The target is an archaeal 6-pyruvoyl tetrahydropterin synthase.

Target sequence: MQVKMDGWQAGLRFSAAHFIPSHNKCSRLHGHDYAIMVRIWGDPVDGIVVDYDDITRYVMSIIGVMDHKLLIPIRSDVIKHVCRNGVCEISYNDKKLSVAESDVCLCDTTSSSSEDLSKHISMKLAEKLKDAKNVKGLEIGVQEGPGQGAYSEVIINE

Starting minibinder sequence: SRRPRLRITANGRTRDVEVLAVQAEAERFRRMTFVKLTIAYSVLDADGEPTDEAVQNFVLLVFDDGSIEFGEGQSIELIN

Here is the predicted structure of the unmutated complex.
């Protein structure tokens, strides 16, 4: 049995700026409206796989810290950052940015691509669901506009 | 000083701070209230003296039963 939430319709969305240093156009600073596509499957308990309100609160706690932020992947070999005195100095390739620390989200990812964001969010959601014995797995899609995105799947064996 | 002192965690960093100002914006979202909490603060050094000033945003989910959850990787603790 599976449950699904379409983030465009359900309000599981955030706006963020980012760049992908190795990409042609996407190496330039730019932004997206992101929506989270959620699919969770398992065996129902009292007719429910997972309460929709629980999915909503888990996803919003994960993405809420990214909203209206510049996403900086801290495990990148190319993007460097130093944050002090309320300012983050960020460099990659031959470019430099100075951004208020309050406008930055330091993401524990290797990049801010939709692929790496979907992997990151799916693993965080799986951690929140690890004690739900009836849940067998989940899929997270991160769409950078309606109809396009990357999807990551996590199998929950515990 | 009578200003509150907090231990805050955000963006993978934990800091002891003295509060300078607090602002909150709240929006009802389904069966919860989504709160953006903004704290202006001074960083406390090892001797408890205020140093650099900065701002940090926090996400709080406030539920109808009064329980509160922080955004991922965030926390606030009152310290004396």
């Amino acid at each position: 049995m599976q449950v699904k939430m379409d983030g465009w319709q359900a309000g599981l969305r955030f706006s963020a700026a980012h760049f992908i240093p190795s990409h042609n156009k996407c190496s330039r600073l730019h932004g997206h409206d992101y929506a989270i596509m959620v699919r969770i499957w398992g065996d129902p308990v009292d007719g429910i796989v997972v309460d929709y309100d629980d999915i909503t609160r888990y996803v919003m706690s994960i993405i809420g810290v990214m909203d209206h932020k510049l996403l900086i992947p801290i495990r990148s070999d190319v993007i460097k950052h130093v944050c002090r005195n309320g300012v983050c100095e960020i460099s990659y390739n031959d470019k430099k940015l100075s951004v208020a620390e309050s406008d930055v989200c330091l993401c524990d990812t290797t990049s801010s691509s939709s692929e790496d964001l979907s992997k990151h969010i799916s693993m965080k959601l799986a951690e929140k669901l690890k004690d739900a014995k009836n849940v067998k797995g989940l899929e997270i899609g991160v769409q950078e506009g309606p109809g396009q995105g990357a999807y990551s799947e996590v199998i929950i064996n515990e | 000083s009578r200003r509150p002192r907090l231990r805050i965690t955000a963006n993978g960093r934990t800091r002891d701070v003295e509060v300078l100002a607090v602002q909150a914006e709240a929006e009802r979202f389904r069966r919860m209230t989504f709160v953006k909490l903004t704290i202006a603060y001074s960083v406390l050094d090892a001797d408890g003296e205020p140093t650099d000033e900065a701002v940090q945003n926090f996400v709080l989910l406030v539920f109808d039963d009064g329980s509160i959850e922080f955004g991922e990787g965030q926390s606030i603790e009152l310290i004396n």

Every structure here is predicted, and every outcome comes from scoring a predicted interface, not from measurement.

Q: In the binder, Arg13 forms a salt bridge with target Glu101 and a hydrogen bond to the backbone of target Cys83, while Arg30 rests against target Thr56. What do R13K and R30W do together?

A: The variant ranks lower, so the starting design remains the current lead. Lys13 keeps the hydrogen bond but loses the salt bridge, and Trp30 touches target Met5 and Thr56. The lost charge pair may be the cost, though neither replacement is tested alone.

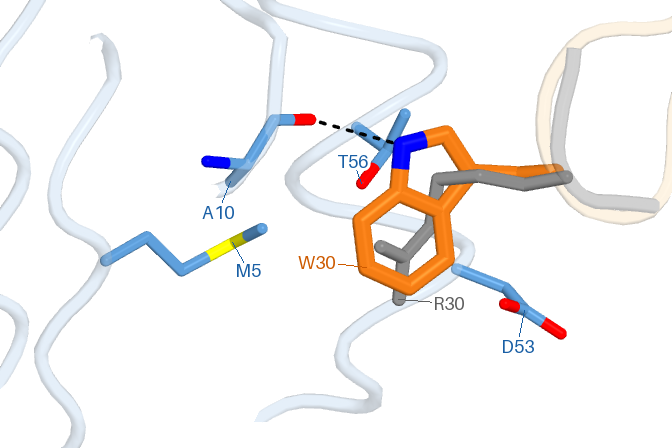
R30W beside target Met5, Ala10, Asp53 and Thr56, with the old side chain gray, the new one orange and target residues blue. Each close-up shows one of several predicted models, with close polar atoms joined by dashes; only those that persist from model to model count as bonds in the text.

Q: Binder Phe29, in a loop, contacts target Gly11, Thr56 and Met60. Binder Leu61, on strand 4, lies against Arg57 and Ser61 of a target helix. How do F29I and L61R fare?

A: The modelled interaction gets much weaker, and the binder cannot be placed reliably. Isoleucine offers less surface than the ring, and the new arginine may be repelled by target Arg57.

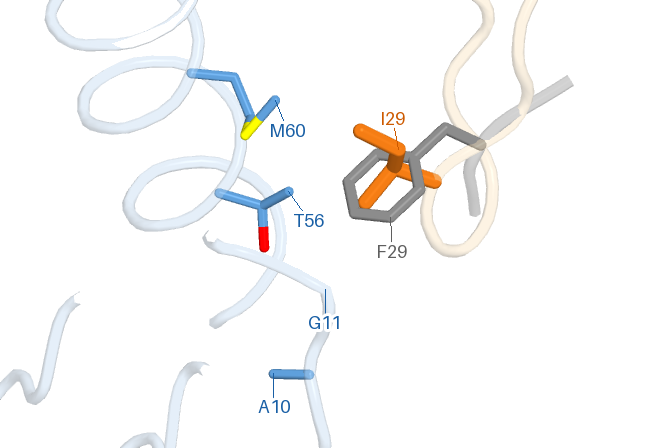
F29I with target Ala10, Gly11, Thr56 and Met60.

Q: The binder's loop residue Asn11 hydrogen-bonds to the backbone of target Val104 and Leu106. Its Val55 touches target Ser102, and its Leu61 meets the target helix. What follows from N11Y, V55L and L61I?

A: This variant is far inferior by the score. Its binding position is uncertain, so no new contacts can be read. Losing the amide that bonds to the target strand is one plausible cause.

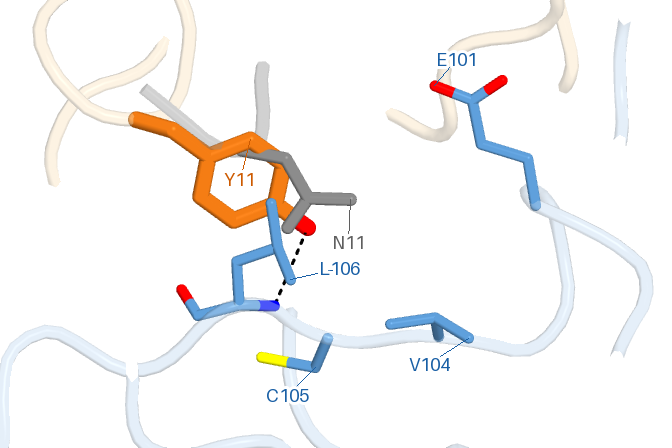
N11Y with target Glu101, Val104, Cys105 and Leu106.

Q: Binder Asp52, on strand 4, leans on Asn85 in a target loop. What is the effect of D52A?

A: The ranking hardly moves, and the replacement is not kept. Ala52 only grazes target Asn85, which suggests that this contact contributes little.

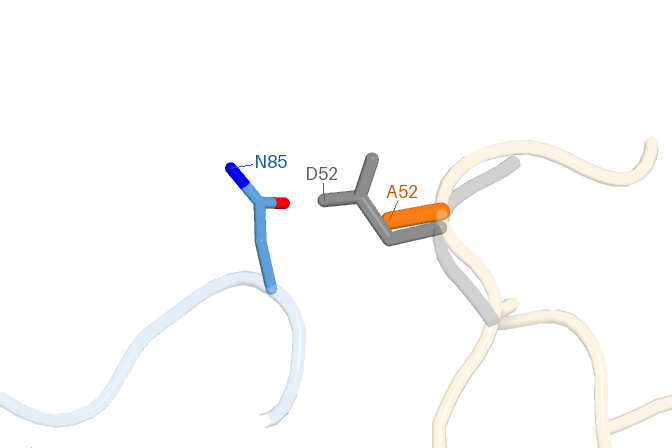
D52A next to target Asn85.

Q: What if binder Asn11, Val55 and Leu61, which meet the target's strand, Ser102 and helix respectively, receive N11F, V55A and L61Q?

A: The set is expected to hurt greatly, and the prediction settles on no trustworthy arrangement. Phenylalanine cannot make the amide's hydrogen bonds, alanine removes bulk, and glutamine makes a nonpolar contact polar. Any of these could contribute.

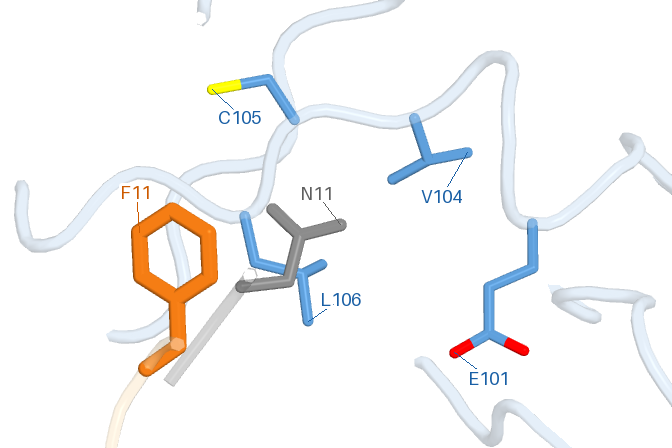
N11F, laid onto the earlier design's pose, with target Glu101, Val104, Cys105 and Leu106.

Q: Binder Phe34 contacts target Met60, binder Ala54 skims target Gly86, and binder Glu69, on strand 5, pairs with target Arg57. How do F34Y, A54M and E69R compare with the current lead?

A: They rank lower. Tyr34 still meets target Met60, and Met54 reaches target Asn85 and Gly86. Arg69 gives up the salt bridge and lies against target Tyr58 and Ser61, near the like charge of target Lys128. The charge reversal is a likely culprit, though binder Arg30 and Val59 also lose contacts.

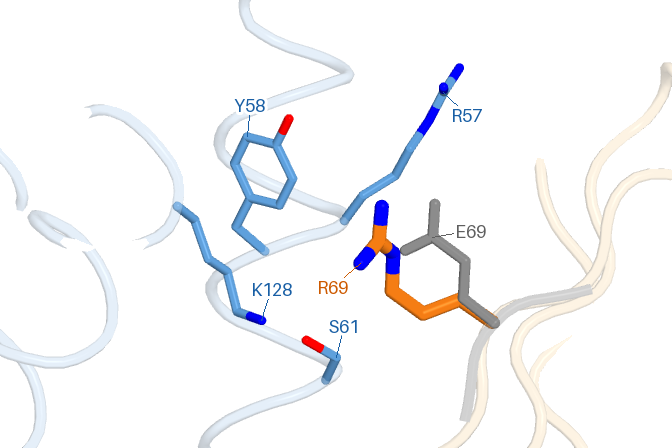
E69R among target Arg57, Tyr58, Ser61 and Lys128.

Q: The binder's loop residue Arg31 forms a salt bridge with target Asp53, while its Lys36, on strand 3, has no steady partner. What comes of R31K and K36R?

A: The modelled interaction gets stronger, and this variant becomes the current lead. Lys31 preserves the existing bridge, and Arg36 adds one to target Asp67. Arginine's longer reach at position 36 probably matters, but the two replacements are not separated.

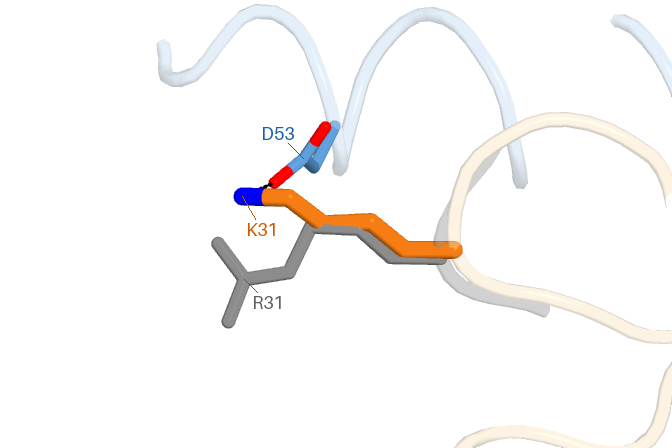
R31K beside target Asp53.

Q: Binder Glu69 pairs with target Arg57, and the binder's nearby loop residue Gly71 brushes target Ser61 and Val65. What happens with E69T and G71P?

A: The variant ranks far lower, with no dependable placement on the target. Threonine removes the charge, and proline may distort the backbone just before binder Glu72, which hydrogen-bonds to the target helix.

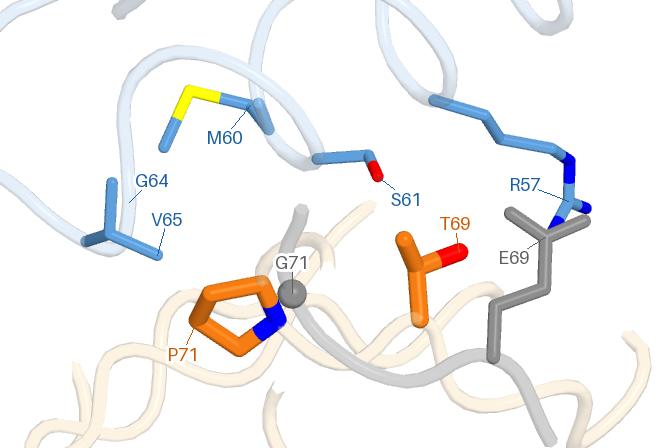
G71P and E69T with target Arg57, Met60, Ser61, Gly64 and Val65.

Q: Binder Asn57, on strand 4, makes only glancing contact with target Lys69 and Ser102. Where does N57E rank?

A: It comes out about level and is not carried forward. Glu57 gains a salt bridge with target Lys69, but that lysine now also lies near binder Arg36. The attraction and repulsion may cancel.

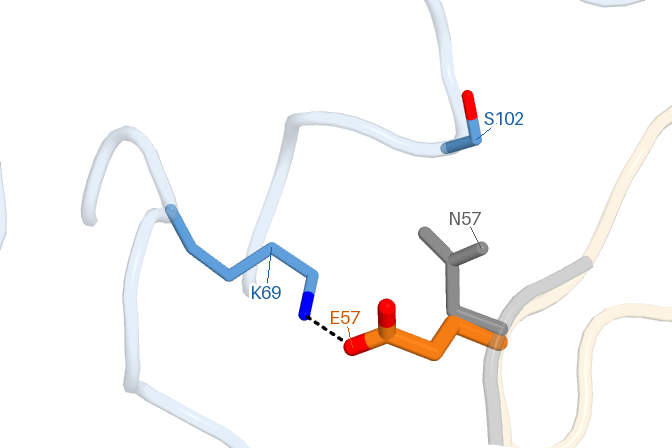
N57E with target Lys69 and Ser102.

Q: Binder Phe34, on strand 3, covers target Met60 and Gly64. The binder's loop residue Glu72 forms salt bridges with target Lys124 and Lys128, plus a backbone hydrogen bond with target Ser61. What do F34Y and E72A do?

A: The pair is expected to hurt. Tyr34 retains only target Met60. Ala72 keeps the backbone bond and touches target Ile62, but lets go of both lysines. Binder Glu69 picks up target Lys128, apparently without making up for the losses.

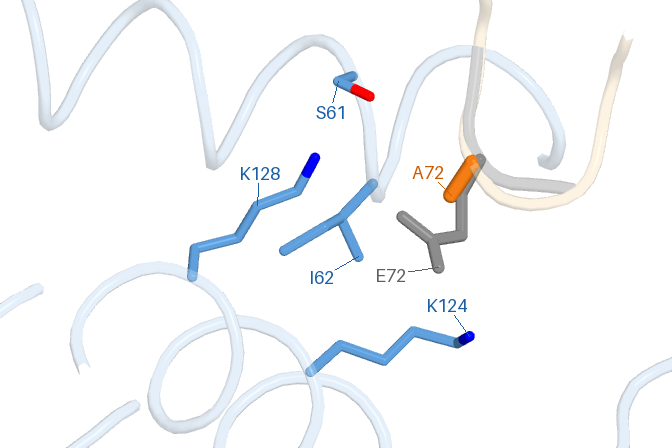
E72A with target Ser61, Ile62, Lys124 and Lys128.

Q: Binder Arg15 pairs with target Glu101, binder Met32 touches target Met60, and binder Asp52 now just skims target Asn85. How do R15H, M32W and D52S fare?

A: By the score they are about equal to the current lead, which stays. His15 loses the salt bridge, and Ser52 remains peripheral. Trp32 spreads over target Thr56, Arg57 and Met60, while binder Phe29 loses target Gly11 and Thr56, so gains and losses may balance.

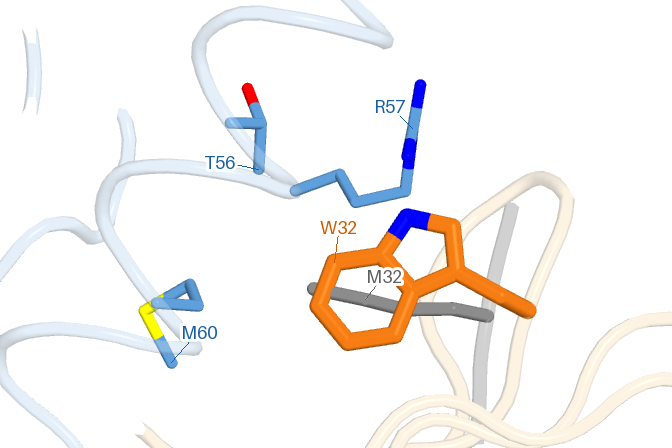
M32W against target Thr56, Arg57 and Met60.

Q: Binder Leu61 sits against target Arg57 and Ser61. What does L61I do on its own?

A: The modelled interaction gets weaker. Ile61 touches target Met60 and Ser61 but no longer Arg57. The side chains are equal in size, so branching nearer the backbone probably fits this helix less well.

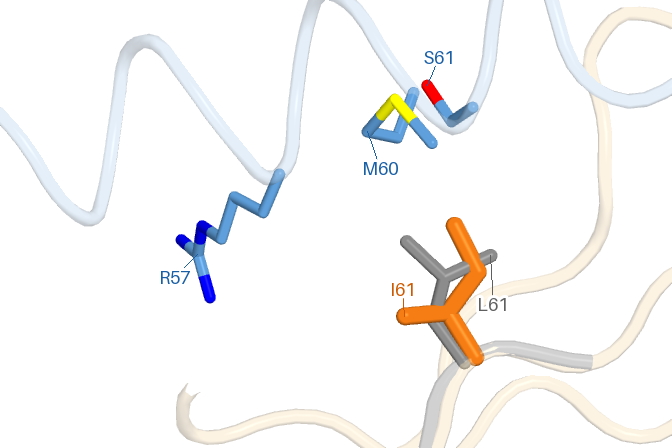
L61I with target Arg57, Met60 and Ser61.

Q: The binder's loop residue Met32 contacts target Met60. What is the result of M32F?

A: This variant is superior by the score and becomes the current lead. Phe32 lies across target Thr56, Arg57 and Met60, and the ring's broader coverage probably explains the gain. The salt bridge to target Asp53 passes from binder Lys31 to Arg30, and binder Phe29 loses target Gly11. Tryptophan covered the same patch without a net gain, but that variant carried other replacements and also cost Phe29 its contact with target Thr56.

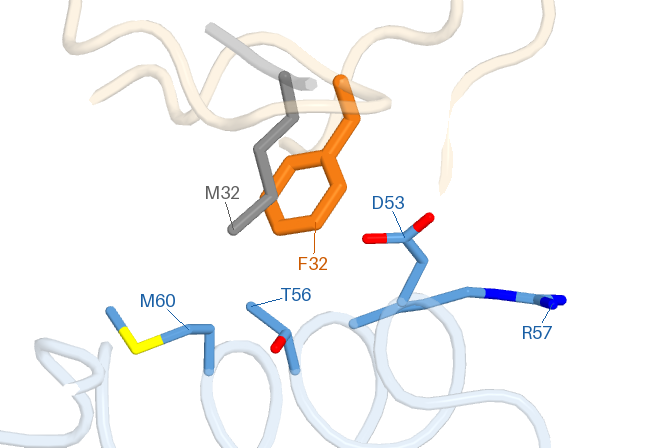
M32F with target Asp53, Thr56, Arg57 and Met60.

Q: Binder Glu69 pairs with target Arg57, and binder Glu72 with target Lys124 and Lys128. What follows from E69N and E72A?

A: The variant ranks lower. Asn69 scarcely reaches target Arg57, and Ala72 holds only the backbone bond to target Ser61. These basic target residues seem to favor acidic partners.

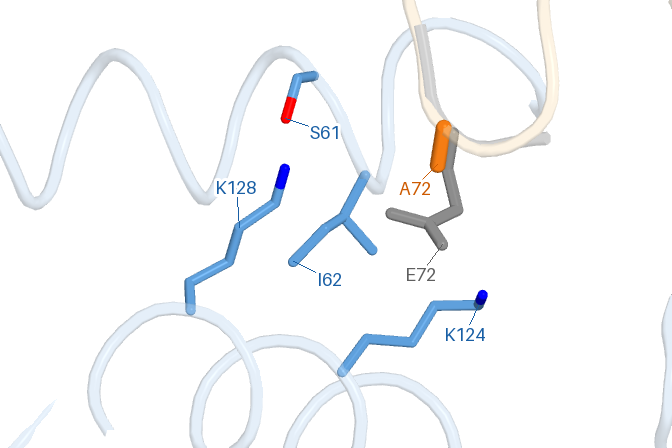
E72A near target Ser61, Ile62, Lys124 and Lys128.

Q: Binder Phe63, on strand 4, rests on target Arg57, and binder Glu72 bridges the two target lysines. How do F63Y and E72M compare?

A: They are inferior by the score. Tyr63 keeps its contact, while Met72 touches target Ile62 and Lys124 but cannot form salt bridges. New bridges appear from binder Lys31 to target Asp53 and from binder Glu69 to target Lys128. Even so, nonpolar contact at position 72 seems a poor substitute for charge, though Tyr63 may share the blame.

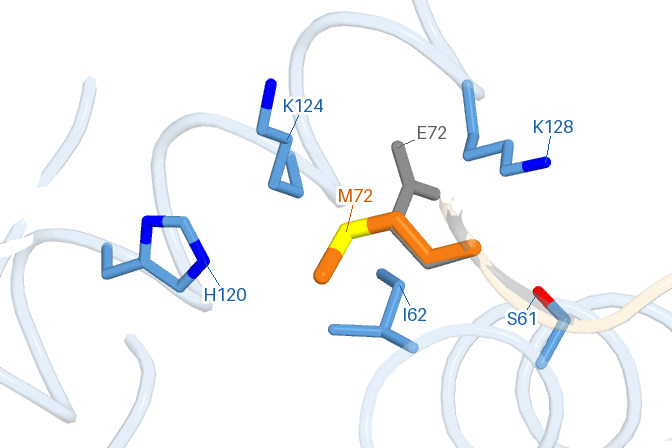
E72M with target Ser61, Ile62, His120, Lys124 and Lys128.

Q: Binder Asn11 hydrogen-bonds to the backbone of target Val104 and Leu106. What does N11Q change?

A: The modelled interaction stays about as strong, and the current lead is retained. Gln11 makes the same bonds, suggesting that either amide serves. Elsewhere, binder Phe29, Lys31 and Asn57 gain contacts while binder Arg13 and Arg15 lose some.

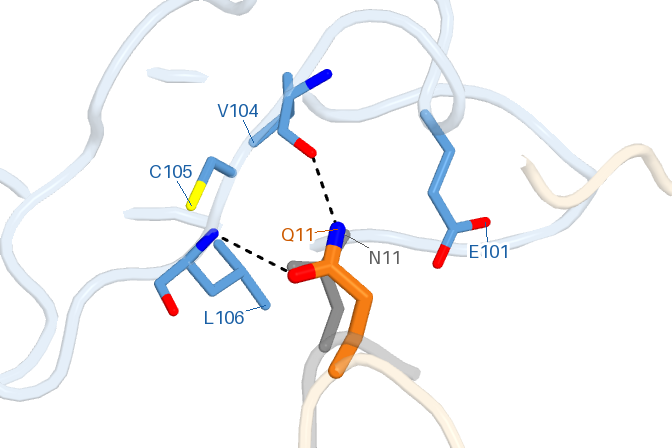
N11Q beside target Glu101, Val104, Cys105 and Leu106.

Q: Binder Arg15, on strand 2, forms a salt bridge with target Glu101. What is the effect of R15N?

A: It is expected to make little difference and is not adopted. Asn15 has no lasting contact with the target. The bridge appears dispensable, perhaps because binder Arg13 can pair with the same glutamate.

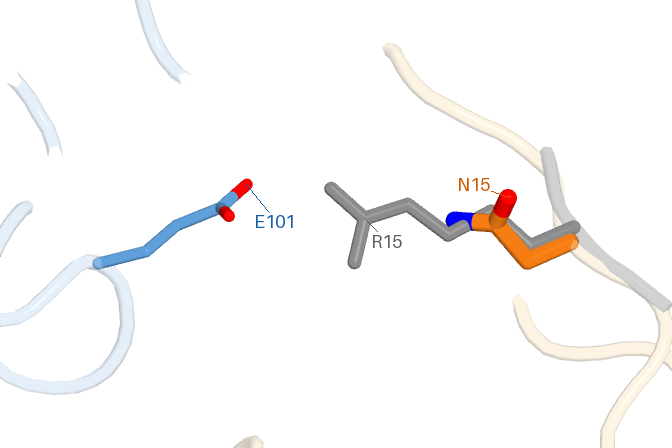
R15N near target Glu101.

Q: Binder Gly12 in a loop, Val22 on strand 2 and Tyr41 on strand 3 all lack steady target contacts. What do G12Y, V22A and Y41F do?

A: The variant ranks higher and becomes the current lead. Tyr12 settles against target Ile74 and Leu106, while Ala22 and Phe41 stay out of the interface. Binder Arg13 loses its hydrogen bond to target Cys83. Covering the nonpolar patch is the likeliest benefit, though the other replacements could act through the binder's fold.

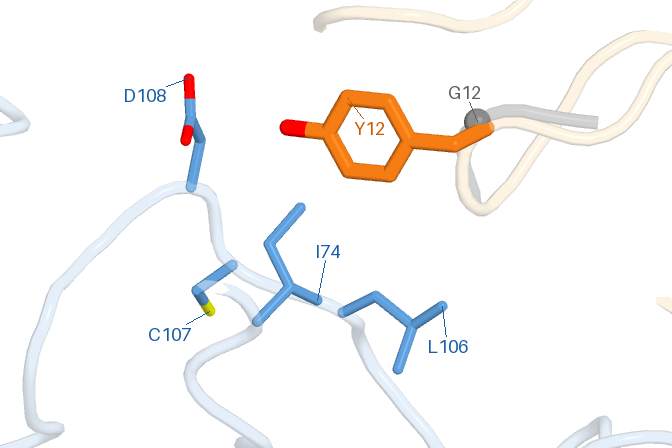
G12Y with target Ile74, Leu106, Cys107 and Asp108.

The best design overall carries G12Y, V22A, R31K, M32F, K36R and Y41F. It ranks far higher than the start, and its interface is predicted with confidence.

Final sequence: SRRPRLRITANYRTRDVEVLAAQAEAERFRKFTFVRLTIAFSVLDADGEPTDEAVQNFVLLVFDDGSIEFGEGQSIELIN

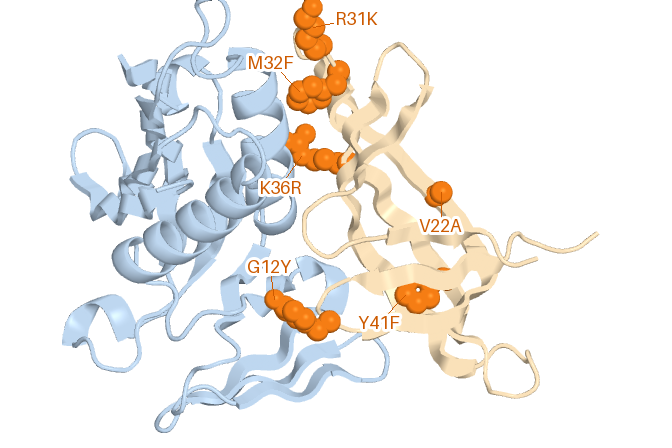
The final complex, with the target pale blue, the binder pale orange and side chains that differ from the start as orange spheres.

The predictions favor a binder that covers the target helix from Thr56 to Val65 with nonpolar side chains: phenylalanines at binder positions 29, 32, 34 and 63, valine at 59 and leucine at 61. At a second patch, they favor an amide at binder position 11 for the backbone of target Val104 and Leu106, probably helped by an aromatic ring at 12 over target Ile74 and Leu106.

Around these patches, the favored charges complement the target. Binder Glu69 meets target Arg57, binder Glu72 meets target Lys124 and Lys128, and binder Arg36 meets target Asp67. Binder Arg13 faces target Glu101, and basic residues at binder positions 30 and 31 face target Asp53. Binder positions 15, 52 and 57 appear more tolerant.

The predictions disfavor isoleucine at binder position 61, even on its own. From combined replacements, they also argue against removing the acids at 69 and 72, putting an aromatic ring at 11, making 61 polar or charged, and placing proline at 71.